An arginine lying close to a glutamate and an aspartate marks this site on MJ0206, an uncharacterized protein from Methanocaldococcus jannaschii. Nearby loops add histidines, threonines and tyrosines.

Target sequence: MEFIIKAKGHKNVSATHKTTLEITKEDYLTPTGHCIIGIDADKSMTDFSEEFKEKLRNAKKIIVEIEVEGIKDTIIGEGHKDLILNHPTDMVIRKSNYICPRTLMINANKSAKDINREIVKKLKEGKELIFKIIV

The binder is a 125-residue nanobody, starting from: EVQLVESGGRLVRTGGSLRLSCAASGYTFSDYNMGWFRQAPGKEREVVAAISGLDGSAWYADSVKGRFTISRDNAKNTVYLQMNSLKPEDTAVYYCARVRDSDGPGYRLRDYGYWGQGTQVTVSS

The predicted pose of the binder on its target:
Amino acid sequence: MEFIIKAKGHKNVSATHKTTLEITKEDYLTPTGHCIIGIDADKSMTDFSEEFKEKLRNAKKIIVEIEVEGIKDTIIGEGHKDLILNHPTDMVIRKSNYICPRTLMINANKSAKDINREIVKKLKEGKELIFKIIV
Amino acid sequence: EVQLVESGGRLVRTGGSLRLSCAASGYTFSDYNMGWFRQAPGKEREVVAAISGLDGSAWYADSVKGRFTISRDNAKNTVYLQMNSLKPEDTAVYYCARVRDSDGPGYRLRDYGYWGQGTQVTVSS
């Protein structure tokens, strides 16, 4: 089952946060936003169907594929029964097992600092980001 | 327990300068972005400046850019706000704040989960 979100890069994308990666519906980004790789997201977790939320909560493996201008990177992590999955603007991939309303998945193998730097370069140019969640 | 204690607020004349301090305890100081907020009577609390725990980069609201400087001293677990060229419009209670989570960017009010009690700054004409 797949869920696709489109977002935009921004000149302030650094993608340097060691343990998280975020996309958001917010329309701006400052230099302090080290985890945010995409803004102006067209969807949030409030757009997940209840079926999709249950698949995420029960998933031993969640795959996130990010793509910018044909360059792809893949993040793998886990669901959890306690995932809330209702934040209206933000969704966060975590290397840790911390769960809050913003958490999409836990125990991820990559954070913002780990994604392909060619993707980050294009995101700094404001290019479109495709964020695909596969469960 | 996270504790944030502001100090240094007082009455100053227009054009004057003032330095606020925020002593932080109960957490690993360098892991978190921090900010200064202000709230004038009858107005909503607004972000004034934010500073990264990761690399010390700073961000300022347009209304204070060029006049205020945020800084941090990780050895003293302290965040500062240097306020220069003060105007009557800067009169407010100033709050030190810490982001709730280590990934909080610190430019959105919702990023913040811990607040000091505030310190009053009054700028007279």

Numbering runs sequentially along each chain, not by an antibody scheme. Nothing here is measured: structures and binding outcomes are all computed. Each design makes its swaps in the template, the best binder so far.

## Design 1: D101I

Asp101, in the binder's CDR3, hydrogen-bonds to and rests against target Tyr98 and pairs with target Arg102. Set against the template, D101I is predicted to bind far worse. The model cannot place it reliably; presumably a hydrocarbon cannot stand in for the carboxylate's polar contacts.

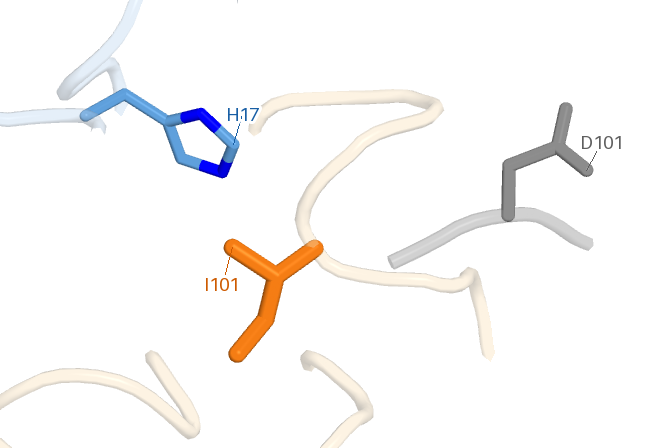
D101I near target His17, with the old binder overlaid on the new pose, the old side chain gray, the new orange and the target blue. Dashes in these pictures mark polar contacts in a single prediction; some don't hold up in repeat predictions, and the text doesn't count them.

## Design 2: L54I

Leu54, in CDR2, lies against target Thr16 and His34. With L54I, recognition is expected to continue essentially unaltered, so the template stays. Isoleucine keeps target His34 and trades Thr16 for His17, suggesting that either branched shape fits.

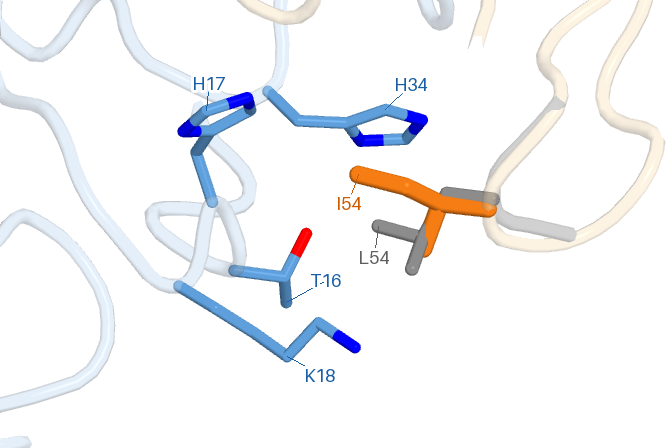
L54I beside target Thr16, His17, Lys18 and His34.

## Design 3: L54I, Y107S, R110E

L54I returns with two CDR3 swaps, Y107S and R110E. Binder Tyr107 covers target Tyr28, Leu29 and Thr30 and bonds to the Tyr28 backbone; binder Arg110 pairs with target Glu26 and Asp90 and bonds to Thr89. In the model, this binder appears to bind more tightly, and it becomes the template.

Its Ser107 and Glu110 only graze the target, but the pose shifts: binder Ser102 meets target Thr20, and binder Asp103 reaches target Gly33 and the His34 backbone. Reseating may outweigh the lost contacts, though no single swap can take the credit.

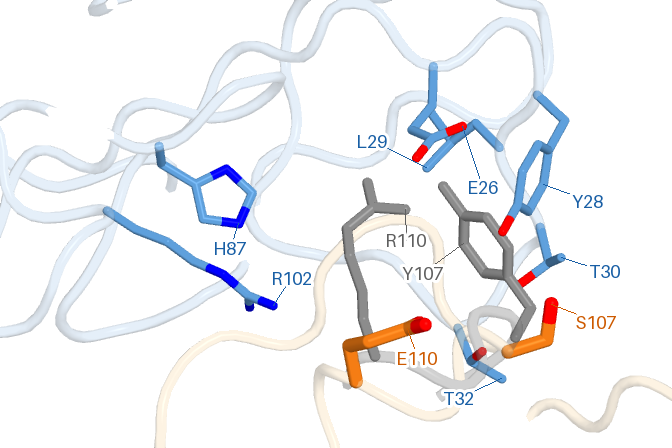
Y107S and R110E with target Glu26, Tyr28, Thr30 and Arg102.

## Design 4: S57T

Ser57, in CDR2, just brushes target Pro31, Thr32 and His34. With S57T, the prediction is that the binder may well bind more avidly, and the swap is kept. Threonine also makes scant contact. Binder Arg108 now leans on target Glu26, but the contacts do not really explain the gain.

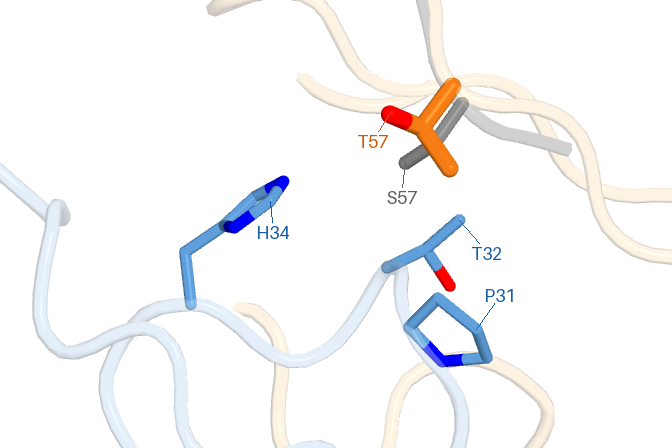
S57T beside target Pro31, Thr32 and His34.

## Design 5: P105F

Pro105, in CDR3, nestles against target Tyr28, Leu29 and Ile36, its backbone bonding to Thr30. Once P105F is made, the binder is expected to grip far more loosely than the template. No dependable pose emerges. Phenylalanine may be too bulky, and it gives up proline's restraint on the loop.

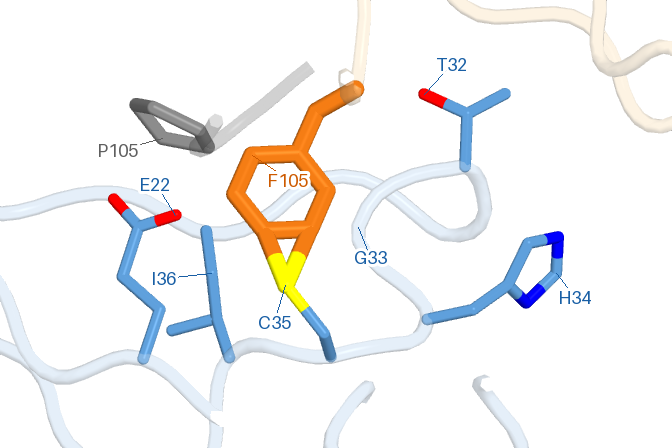
P105F near target Glu22 and Thr32 through Ile36, with the old binder overlaid on the new pose.

## Design 6: S102T, D103W, R108F

In CDR3, Ser102 touches target Thr20 and bonds to Glu22 and Arg102. Binder Asp103 meets target Gly33 and His34, while binder Arg108 pairs with target Glu22, Glu26 and Asp90. The computed verdict on swapping all three: a large loss in affinity. The pose is uncertain. Aromatic rings probably suit this polar patch poorly, but the swaps cannot be separated.

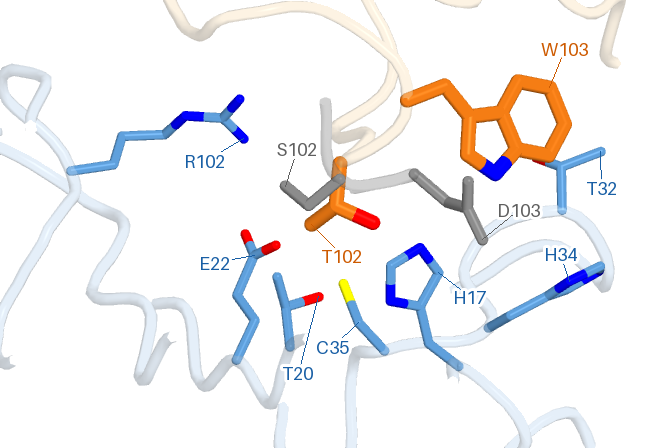
S102T and D103W near target His17, Thr20, Glu22, His34 and Arg102.

## Design 7: A50T

Ala50, in CDR2, scarcely reaches target Thr32. Compared with the template, A50T has far inferior modelled binding. There is no trustworthy pose to explain why; perhaps a branched side chain crowds the neighbouring binder loops.

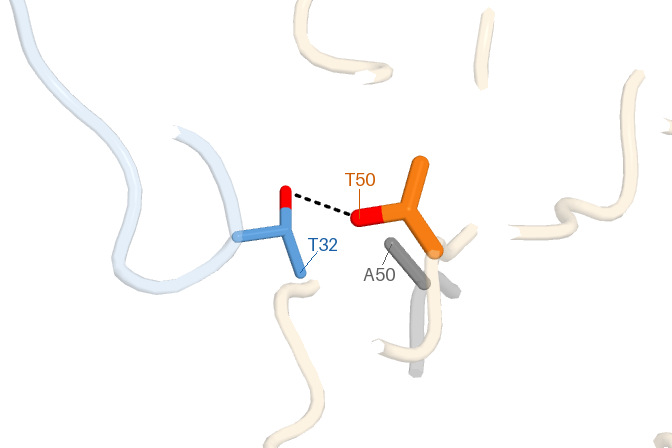
A50T beside target Thr32.

## Design 8: R108M

Binder Arg108, salt-bridged to target Glu22, Glu26 and Asp90, now changes alone. Should R108M be made, recognition is predicted to deteriorate sharply. Methionine settles against target Tyr28, the bridges vanish and the pose shifts. A long, flexible chain without the charge seems insufficient beside these acids.

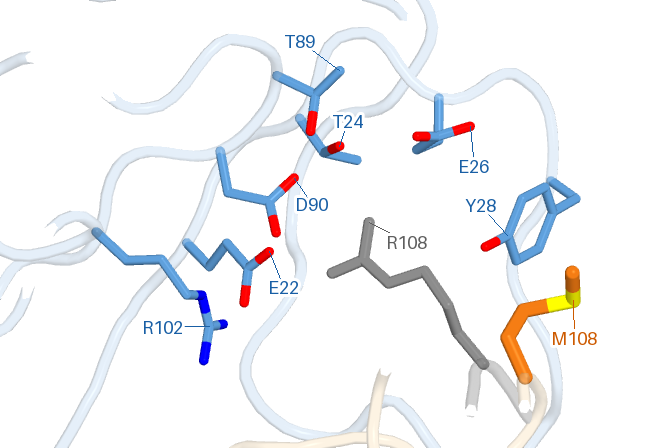
R108M with target Glu22, Glu26, Tyr28 and Asp90.

## Design 9: G104R

Gly104, in CDR3, makes only glancing contact with target Glu22, Leu29, Gly33, Cys35 and Ile36. With G104R, the modelled binder appears to hold more tightly, and it becomes the template.

The new arginine forms salt bridges with target Glu22 and Asp90 and lies against target Arg102. The acids plausibly offset the repulsion between the arginines. Binder Arg108 now works with target Glu26 and Tyr28, so two side chains share the acidic patch.

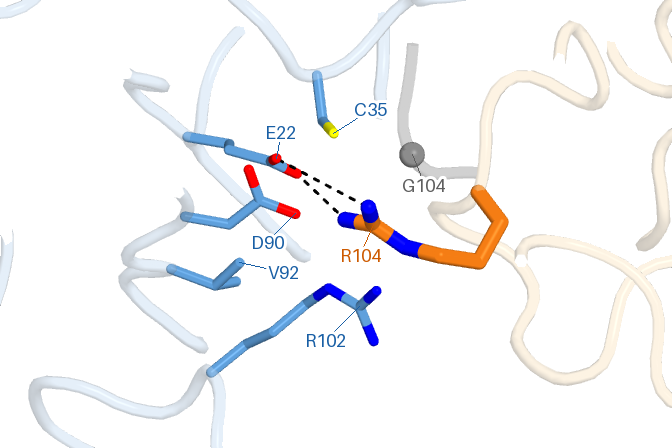
G104R with target Glu22, Asp90 and Arg102, the old binder overlaid on the new pose.

## Design 10: R104K

Binder Arg104, bridging target Glu22 and Asp90, becomes lysine. By prediction, R104K may well bind much less avidly. Lysine retains Asp90 but misses Glu22, and still sits against target Arg102; binder Asp101 also leaves target Tyr98. Spanning both acids seems to take arginine's broad guanidinium group.

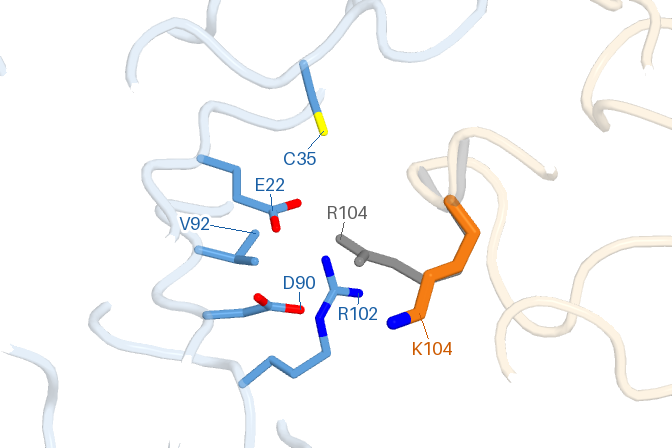
R104K among target Glu22, Asp90 and Arg102.

## Design 11: P105Q, S107M, R108W

Binder Pro105 now contacts target Thr32 and Gly33, and binder Ser107 touches target Thr30. Binder Arg108 pairs with target Glu26 and bonds to Tyr28. Once all three are swapped, the expected grip is far looser than the template's. No reliable pose results. Losing the proline or the charge could each contribute, given the earlier single swaps.

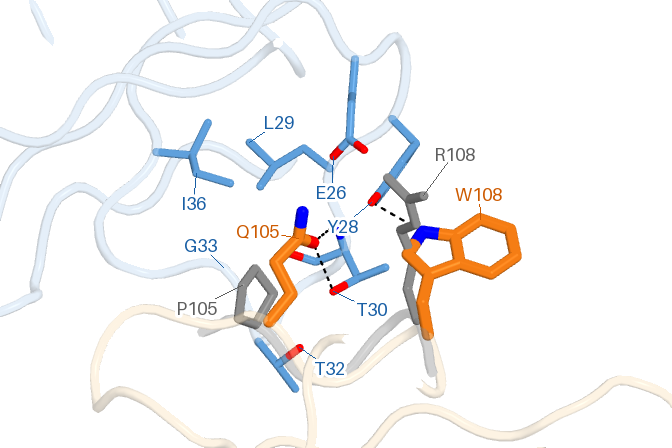
P105Q and R108W near target Glu26, Tyr28, Thr32 and Gly33.

## Design 12: R104S

Serine replaces binder Arg104, the partner of target Glu22 and Asp90. For R104S, the computed result is a steep fall in affinity. Serine merely skims target Arg102 and bridges neither acid. Binder Asp101 and Asp103 both pair with that arginine, apparently without making up the difference.

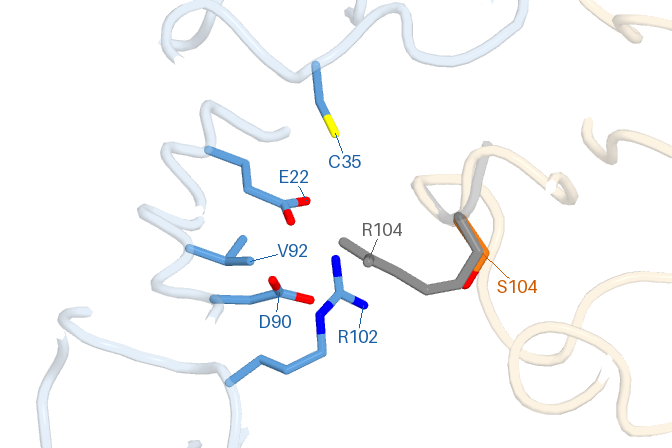
R104S with target Glu22, Asp90 and Arg102.

## Design 13: S102E, R104S, S107Y

Binder Ser102 bonds through its backbone to target His17, while binder Arg104 holds the two acids and binder Ser107 rests on target Thr30. Set against the template, the triple swap is predicted to be far inferior.

The glutamate hardly engages, and the new serine bonds to target Arg102. The restored tyrosine spreads over target Tyr28, Leu29, Thr30 and Ile36, yet does not rescue the design. R104S alone could account for the loss.

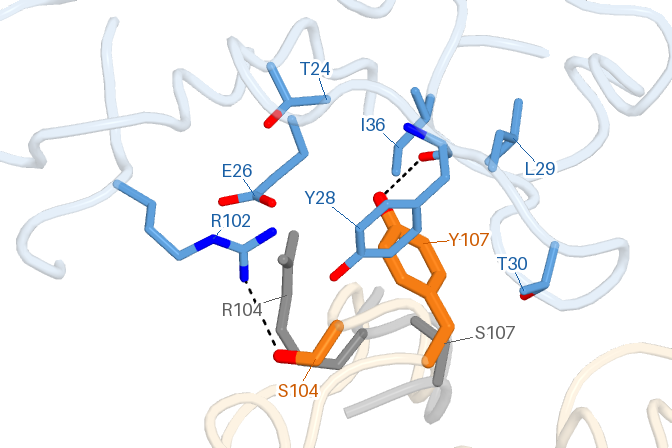
S107Y and R104S with target Tyr28, Leu29, Thr30, Ile36 and Arg102.

## Design 14: S52Q, S102H, S107K

Three binder serines change: Ser52 in CDR2, hydrogen-bonded to target His34, and Ser102 and Ser107, which meet target His17 and Thr30 respectively. With these swaps, recognition is expected to deteriorate badly. The model finds no convincing placement. Larger side chains may crowd the interface, though which one matters is unresolved.

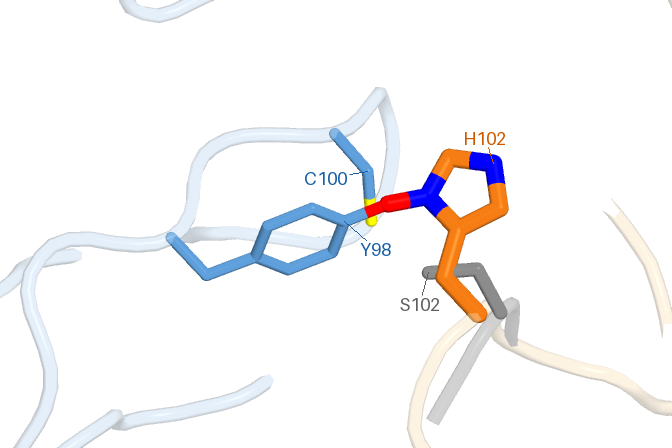
S102H near target Tyr98 and Cys100, with the old binder overlaid on the new pose.

## Design 15: R108Y

Binder Arg108 pairs with target Glu26, and both bonds to and lies against Tyr28. With R108Y, the binder appears in the model to bind far less tightly. Tyrosine preserves the Tyr28 contacts but loses the salt bridge, and binder Arg104 lets go of target Glu22. As with methionine, the missing charge is the likely cause.

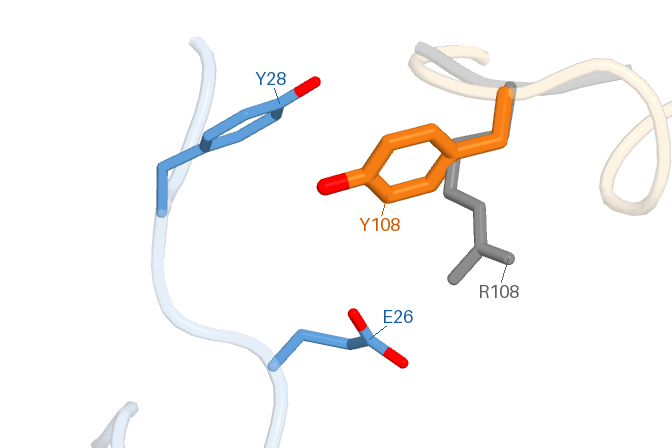
R108Y beside target Glu26 and Tyr28.

## What the target wants

The best binder is design 9, carrying L54I, S57T, G104R, Y107S and R110E. It is predicted to bind far better than the start, with moderate confidence in its interface.

Its sequence: EVQLVESGGRLVRTGGSLRLSCAASGYTFSDYNMGWFRQAPGKEREVVAAISGIDGTAWYADSVKGRFTISRDNAKNTVYLQMNSLKPEDTAVYYCARVRDSDRPGSRLEDYGYWGQGTQVTVSS

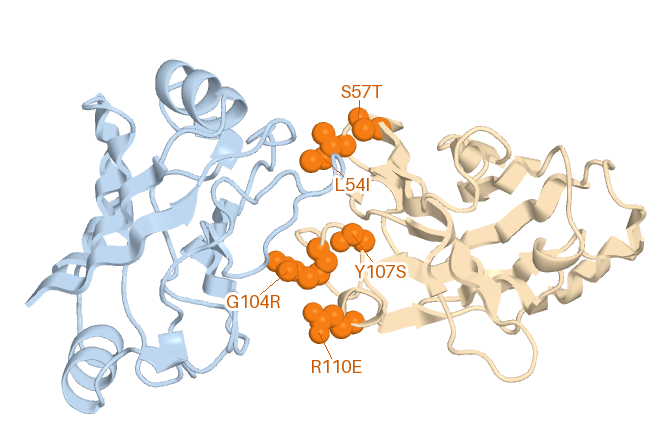
The final complex, with the target pale blue, the binder pale orange and side chains changed from the start as orange spheres.

The predictions favor two arginines in CDR3: one at 104 spanning target Glu22 and Asp90, and one at 108 engaging target Glu26 and Tyr28. Lysine and serine fall well short at 104, as do methionine and tyrosine at 108. They also favor keeping binder Asp101, which bonds to target Tyr98, and binder Pro105, against target Thr32 and Gly33. Binder Asp103 pairs with target Arg94, though it is never swapped alone.

Around this core, binder Ser52 and an aliphatic residue at 54 meet target His34, and binder Thr57, preferred over serine, rests on target Pro31. Binder Asn33 and Trp59 contact the same loop but remain untested. Small side chains look safest at binder positions 50, 52, 102 and 107, although only 50 is tested by itself. Above all, the predictions argue against trading the central charges or the proline of CDR3 for hydrophobic bulk.